# A nanobody against a MoaD/ThiS family protein, change by change

The target is a MoaD/ThiS family protein from Alphaproteobacteria.

Target sequence: MVKVVVWGSLQALTEGKAEVEVEANTLRELLQELGELYPGLEPQLKRGISVAIDGRIYNDSWFKSVAPNSEVVLLPRLSGG

Starting nanobody, numbered sequentially along the chain: DVQLVESGGGLVQAGGSLRLSCAASGFTGRILIMYWGRQAPGKGREWVSGIGIEDGSTYYASSVKGRFTISRDNAKNTLYLQMNNLKPEDTALYYCATMIALSDDVEDSESYWGQGTQVTVSS

Modelled complex:
């Protein structure tokens, strides 16, 4: 189980929860599971969403490993540049 | 050269309040988020509260929601954490942290942490 911190406005899409737990070993699995648990997130996931893992931001690194002790944060889309 | 300096910690009785400050300086990128974490002796680090710099969005851990308020002085890159109704389980080293984009690609980012300020809540 991976604990995911749900940032600010995204909490409206996770039934108001600030933290959710999912089974995942990669970022792709994590985002897929979140979309299945909270269908309201799927438009944000399709537009691109930012995920911080251990203080680094990933948008499209699907195969990036996620460990149970990782600091994982689901962020609203961060703009480049 | 990035420096994050926390202050405002101390000893307080349960039910009391403290206000933590974090001054950020020395960065050469675009600050994306600032946040507070904490670490109690013998435990892992815990996300407490954070704020998105560009949109003002916030996060609060379930354990502190309704008791803690994060805020930021936009002019000085100073982060605050107002802690009310403190409990003994809030005892920890509180540190501030930032995520900074090093380029136009936000995946080219780096995190920085301060040394922390101790908060001790007695019963």
């Amino acid at each position: 189980m991976v604990k995911v911190v749900v940032w600010g406005s995204l909490q409206a899409l996770t039934e108001g929860k600030a933290e959710v737990e999912v089974e995942a070993n990669t970022l792709r699995e994590l985002l897929q599971e979140l979309g299945e648990l909270y269908p309201g997130l799927e438009p944000q996931l399709k537009r691109g969403i930012s995920v911080a893992i251990d203080g680094r931001i990933y948008n499209d690194s699907w195969f990036k490993s996620v460990a149970p002790n990782s600091e994982v944060v689901l962020l609203p889309r961060l703009s480049g540049g | 050269d990035v420096q994050l300096v926390e202050s405002g910690g101390g000893l307080v009785q349960a039910g009391g309040s403290l206000r933590l400050s974090c001054a950020a300086s020395g960065f050469t990128g675009r600050i994306l988020i600032m946040y507070w974490g904490r670490q109690a002796p013998g435990k892992g680090r815990e996300w407490v509260s954070g704020i998105g710099i560009e949109d003002g969005s916030t996060y609060y851990a379930s354990s502190v929601k309704g008791r803690f308020t994060i805020s930021r002085d936009n002019a000085k890159n100073t982060l605050y954490l107002q802690m009310n109704n403190l409990k003994p389980e809030d005892t920890a080293l509180y540190y501030c942290a930032t995520m900074i984009a090093l380029s136009d690609d936000v995946e080219d980012s780096e995190s920085y942490w301060g040394q922390g300020t101790q908060v001790t809540v007695s019963s």

Every structure and outcome here is a computational prediction, with nothing measured in a lab.

## The binder's CDR1 and CDR3 loops

What does R30S/S111D do to the starting design, our first baseline? Binder R30 grazes the target's tail at S79, G80 and G81, while binder S111 rests on target G55 and hydrogen-bonds to its backbone.

Result: The variant ranks lower, and no reliable binding pose emerges. Aspartate may lack a hydrogen-bond donor needed there, though either change could be responsible.

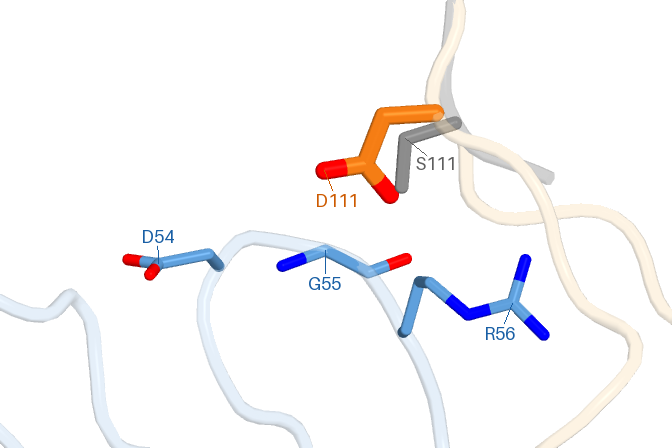
S111D laid onto the baseline pose, with the old side chain gray, the new one orange and target D54, G55 and R56 blue. Only one of the repeated predictions is pictured each time, with dashes for its possible hydrogen bonds; the text counts only contacts that most of the models share.

How does I33L fare? Binder I33, in CDR1, sits against target W7, and leucine is the same size with a different branch point.

Result: Predicted affinity rises, and I33L enters the baseline. L33 lies against target L75 instead. Binder L32 now meets target L78, and binder S62 hydrogen-bonds to target E19. A better hydrophobic fit may outweigh the new closeness of two negative charges, binder E107 and target D60.

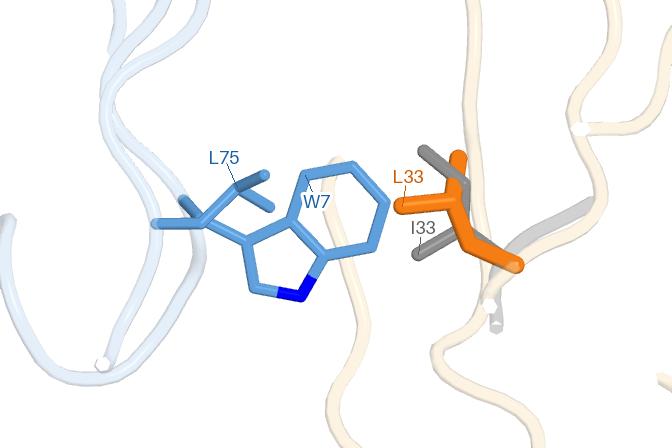
I33L beside target W7 and L75.

What happens with A101S? Binder A101, in CDR3, has no consistent contact with the target.

Result: It scores far below the baseline, with no dependable pose. The contacts do not explain this; perhaps the added hydroxyl disturbs the loop's shape.

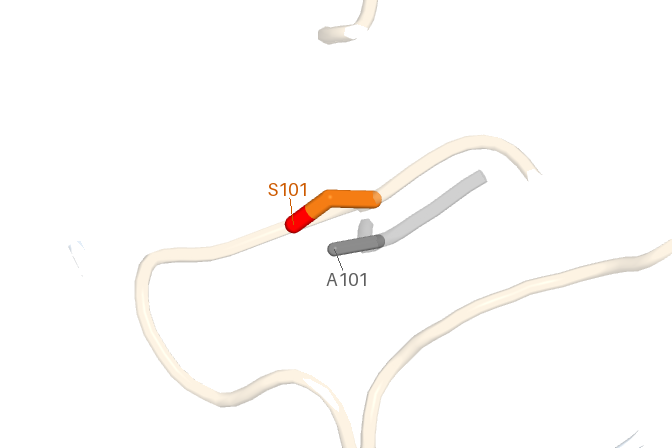
A101S laid onto the baseline pose, with no target residue near enough to draw.

## Target W7 and the C-terminal tail

What does an aromatic ring do in S57F? Binder S57, in CDR2, hydrogen-bonds to target W7.

Result: Predicted affinity falls sharply, and the binder's placement becomes uncertain. Phenylalanine has no hydroxyl to offer and is probably too bulky here.

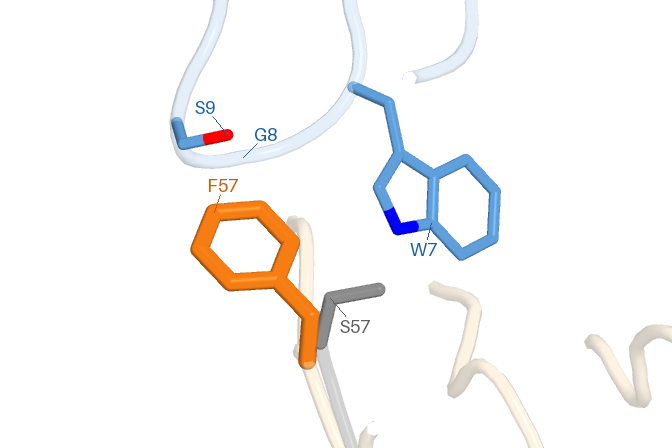
S57F laid onto the baseline pose, near target W7, G8 and S9.

How does the CDR3 pair D104N/V106W compare? Binder D104 lies against target G81, their backbones hydrogen-bonded. Binder V106 only brushes target I57, N59 and L78 through G80.

Result: The pair ranks far lower and yields no convincing complex. Asparagine could keep a backbone bond, so crowding by tryptophan seems the likelier cause, but this step does not separate them.

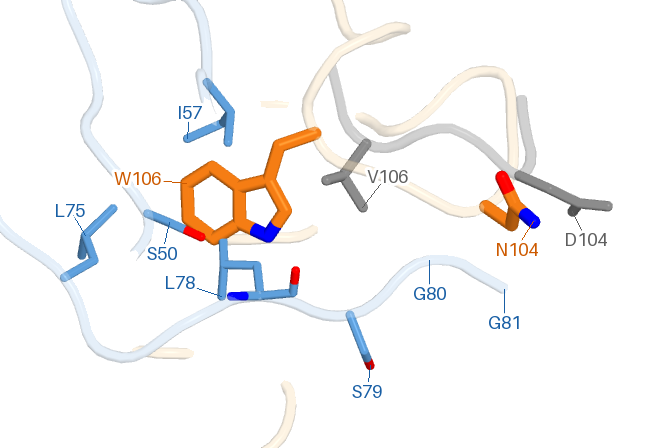
D104N/V106W laid onto the baseline pose, near target I57, L75 and L78 through G81.

What comes of G52I/S111T? Binder G52, in CDR2, hardly reaches target W7, and binder S111 contacts target G55 and bonds to its backbone.

Result: This variant scores above the baseline and replaces it. I52 nestles against target W7, P76 and L78, while T111 keeps serine's contacts and adds a bond between its backbone and that of target G55. New hydrogen bonds also join binder E54 to target S79, and binder S57's backbone to target W7. Filling a hydrophobic gap plausibly helps, although neither change can be credited alone.

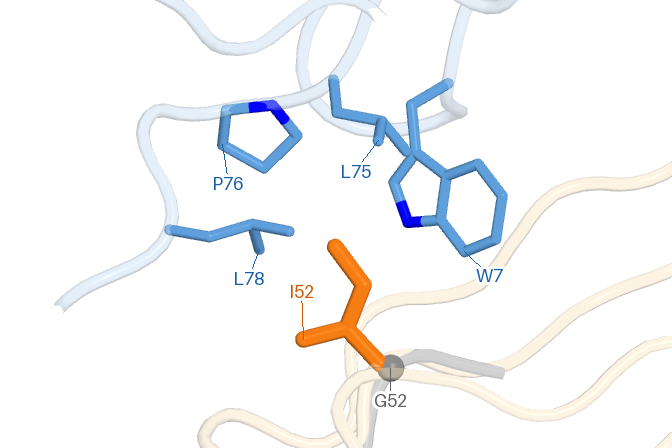
G52I among target W7, L75, P76 and L78.

## The target's strands

What is the effect of Y59I/M99F? Binder Y59 covers target V5, V6, W7 and A18 and hydrogen-bonds to target E19. Binder M99 lies across target A52, G55 and I57.

Result: Predicted affinity decreases greatly, leaving no trustworthy pose. Losing tyrosine's ring and hydroxyl could be the cause, as could trading flexible methionine for a rigid ring.

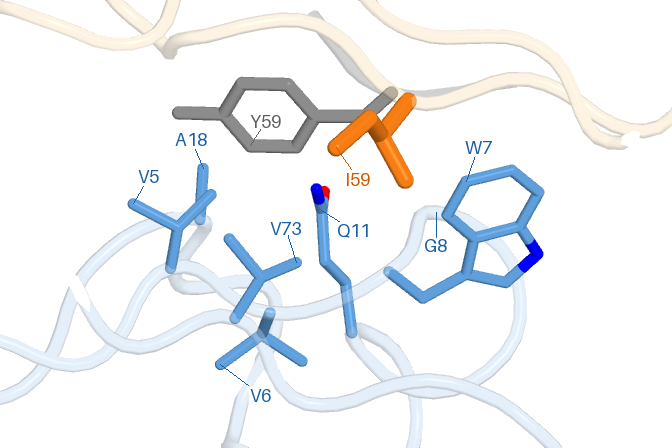
Y59I near target V5, V6, W7 and A18.

Does side-chain length matter in E107D? Binder E107, in CDR3, leans on target Y58 and N59, hydrogen-bonding to target S61 and the backbone of N59 and D60.

Result: The variant ranks far lower. D107 merely skims target I57, Y58 and N59. Since the charge is unchanged, glutamate's extra reach is probably what matters.

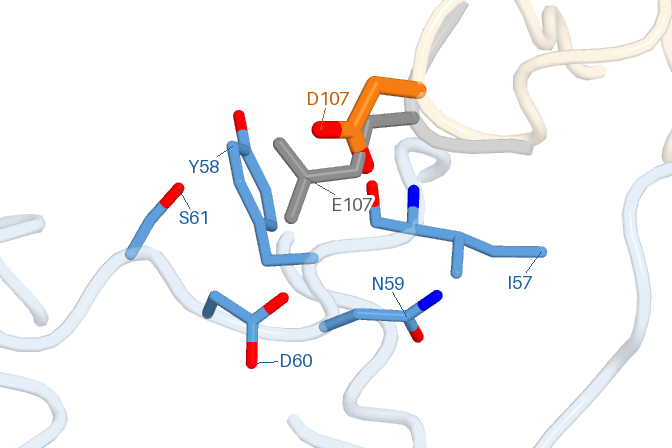
E107D alongside target I57 through S61.

What does adding a charge with S109D do? Binder S109 hydrogen-bonds to the backbone of target I57.

Result: Predicted affinity falls steeply, and the binder cannot be placed with confidence. Serine may donate to a backbone carbonyl, which a charged aspartate would repel.

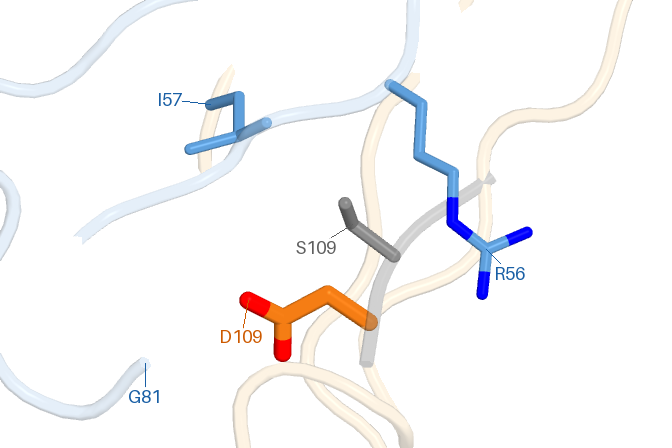
S109D near target R56, I57 and G81.

How does Y59L compare with the baseline? It puts leucine where the binder's tyrosine spans target V5, V6, W7 and A18 and bonds to target E19.

Result: It scores far below. Of those partners, L59 keeps only W7. Binder S109 gains a backbone bond to target R56, but binder S57 and T58 lose theirs to target W7 and G8, and the salt bridge from binder R45 to target E71 disappears. Tyrosine appears to position this whole side of the binder.

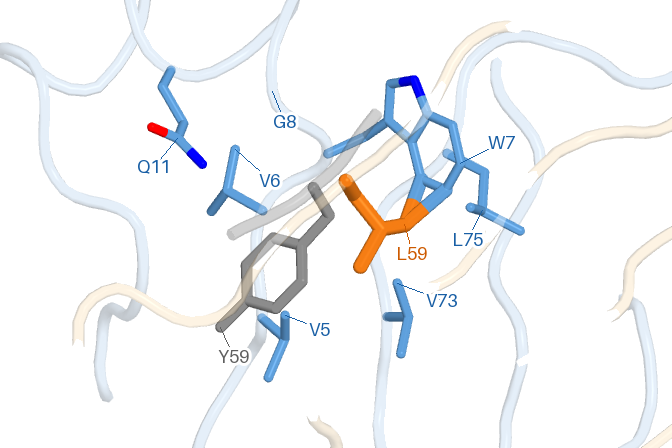
Y59L near target V5, V6, W7 and V73.

## The hydrophobic patch and its rim

What does moving a branch do in I52L? Binder I52 touches target W7, P76 and L78.

Result: Predicted affinity increases, so L52 joins L33 and T111 in the baseline. It keeps the same partners, and binder V106 now settles against target L78. Leucine's shape may let the loops fit more closely around this patch.

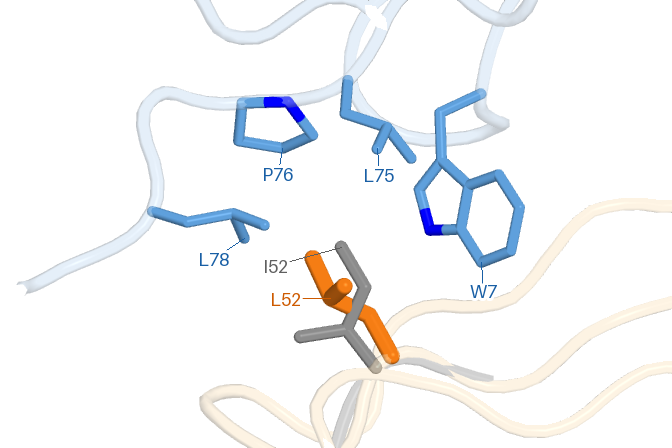
I52L among target W7, L75, P76 and L78.

Where does R30L/S57G land? Binder R30 now hydrogen-bonds to the backbone of target S79, and binder S57 makes both backbone and side-chain bonds to target W7.

Result: It ranks much lower. L30 rests on target G80, and G57 scarcely meets target W7. Binder R45 loses its salt bridge, binder M99 its contact with target A52, and binder D104 its bond to target G81. Removing either polar side chain may loosen the wider interface.

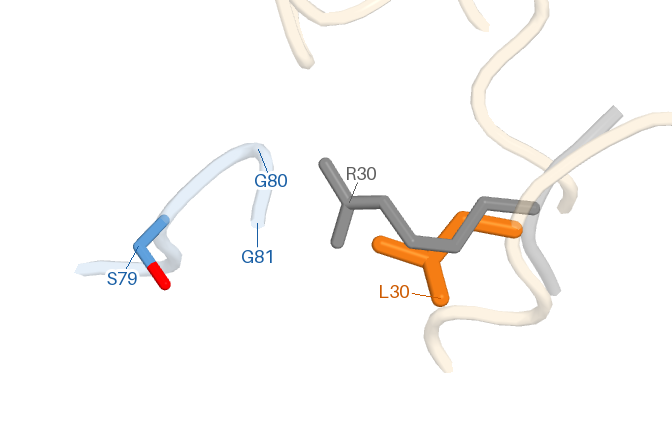
R30L beside target S79, G80 and G81.

What happens when L33I restores the starting residue? Binder L33 sits against target L75.

Result: Predicted affinity is about unchanged, and the baseline keeps leucine. I33 now reaches target L75 too, although binder S57 loses its backbone bond to target W7 and binder V106 its packing against target I57. Reaching L75 may matter more than which isomer does it.

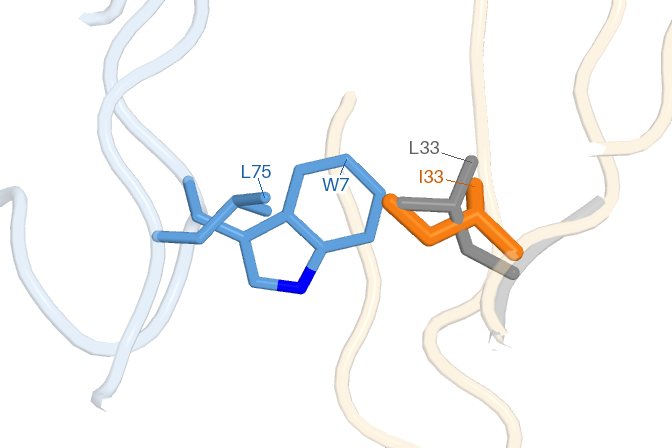
L33I beside target W7 and L75.

How do the larger side chains of S57L/V106Y fare? Binder S57 hydrogen-bonds to target W7, and binder V106 fits against target I57 and L78.

Result: The pair scores far below the baseline, without a credible pose. Both sites may be short of room, and leucine also lacks serine's hydroxyl.

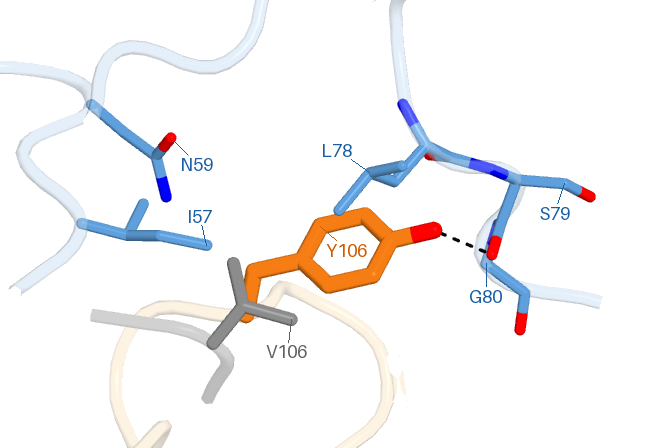
V106Y near target I57, N59 and L78 through G80.

## Polar contacts around CDR2 and CDR3

What follows from I51L/E107A? Binder I51 only grazes target W7. Binder E107 lies against target Y58, makes a backbone bond with target R56, and hydrogen-bonds to the backbone of target N59 and D60.

Result: Predicted affinity decreases. L51 stays peripheral, and A107 just brushes target I57. Binder E54 gains packing against target S79, but binder M99 and V106 slip from target A52 and I57, respectively. Losing glutamate's bonds is the likelier cause, though it is not isolated here.

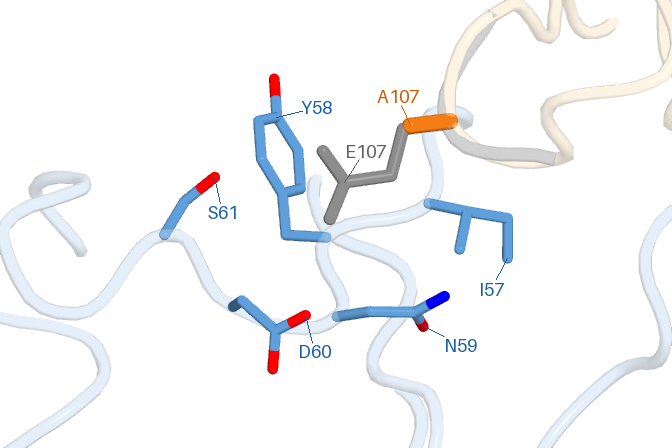
E107A alongside target I57 through S61.

What about S109D/T111D? Binder S109 and T111 hydrogen-bond to the backbone of target I57 and G55, respectively.

Result: The variant ranks far lower, and its pose is unresolved. S109D alone has a similarly large effect, so the share due to T111D is unknown. Carboxylates probably suit this stretch of backbone poorly.

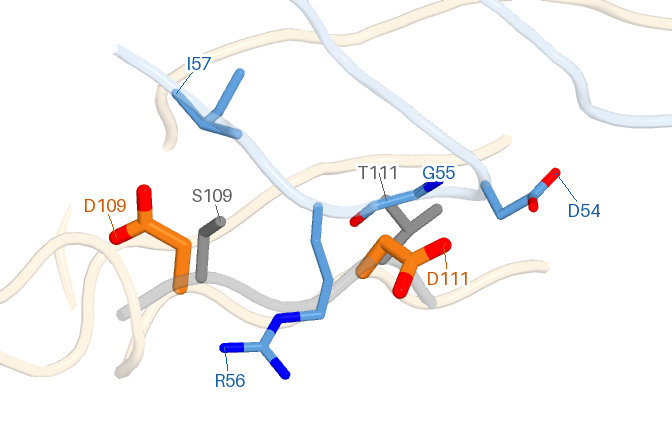
S109D/T111D laid onto the baseline pose, beside target D54 through I57.

What does L33I/D104G do? Binder L33 contacts target L75, while binder D104 rests on target G81 and bonds to it backbone to backbone.

Result: It scores about level with the baseline, which stays in place. I33 still meets target L75, and G104 keeps the bond while losing the packing. Because L33I alone is also neutral, the aspartate side chain looks dispensable.

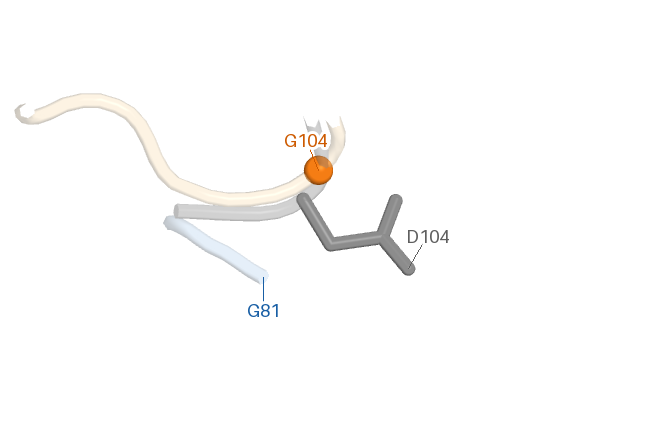
D104G next to target G81.

How does S57H/E107D turn out? Binder S57 bonds to target W7, and binder E107 engages target R56, Y58, N59 and D60.

Result: Predicted affinity falls a long way. H57 makes only glancing contact with target W7 and S9. D107 keeps bonds to target R56 and N59 but not D60, and binder S62 and K65 lose theirs to target E19 and Q11. As in earlier steps, bulk at binder position 57 and shorter reach at 107 may both contribute.

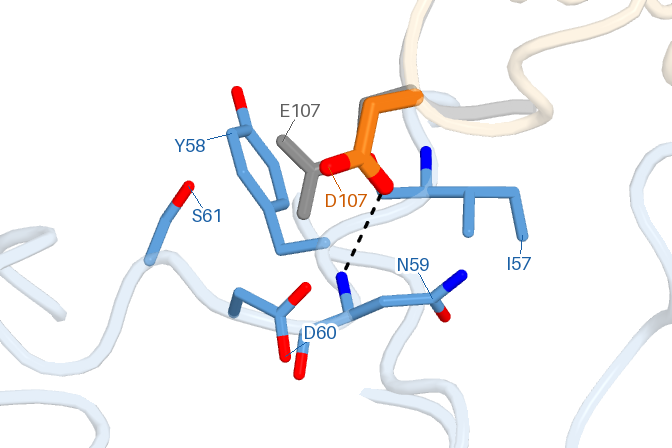
E107D beside target I57, Y58, N59, D60 and S61.

What does a larger ring do in Y59W? Binder Y59 lies over target V5, V6, W7 and A18 and bonds to target E19.

Result: The variant ranks far lower. W59 contacts target V5, W7, A18 and E19 and bonds to the backbone of target V6 and A18. Binder E107 gains contact with target I57, but binder L33 shifts from target L75 to W7, and binder S57 and T58 lose their backbone bonds. Tryptophan seems to make its own contacts by displacing its neighbours.

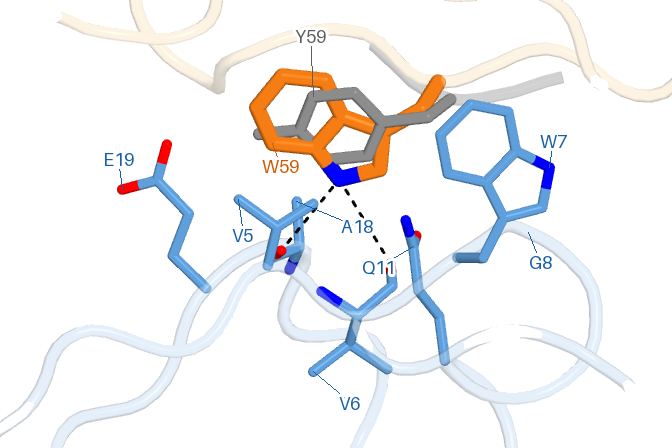
Y59W among target V5, V6, W7, A18 and E19.

## The whole interface

The best design carries I33L/G52L/S111T and ranks far higher than the start, with a confidently predicted interface.

Final sequence: DVQLVESGGGLVQAGGSLRLSCAASGFTGRILLMYWGRQAPGKGREWVSGILIEDGSTYYASSVKGRFTISRDNAKNTLYLQMNNLKPEDTALYYCATMIALSDDVEDSETYWGQGTQVTVSS

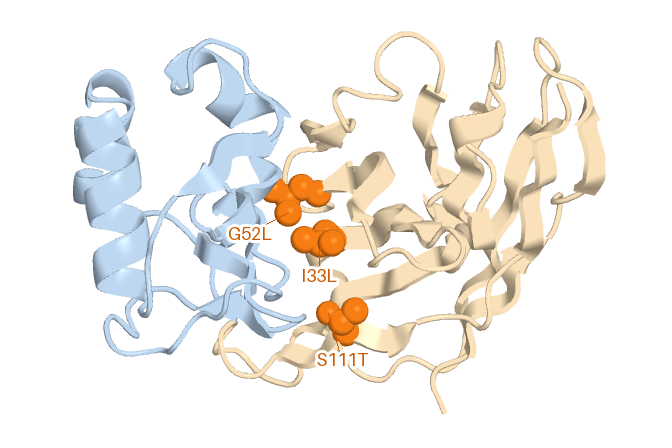
The final complex, with the target pale blue, the binder pale orange and the side chains that differ from the start as orange spheres.

The predictions favor aliphatic side chains over the target's W7, L75, P76 and L78. Leucine does best among the residues tried at binder position 52, and in that setting either leucine or isoleucine serves at 33. Binder W47 and Y59 cover the target strand around V5 and W7, with tyrosine preferred at 59 over both leucine and tryptophan. Binder position 57 favors a small, hydrogen-bonding serine.

Along target G55 through D60, the predictions favor partners for the backbone: the binder's long glutamate at 107, serine at 109 and a small hydroxyl residue such as threonine at 111. Binder position 104 appears to work mainly through its own backbone.

In the binder, they argue against aspartate at 107 or 109, bulk at 57, and serine at 101, even though A101 makes no steady target contact. Large aromatics at 106 and aspartate at 111 also look unfavorable, but that evidence comes only from paired changes.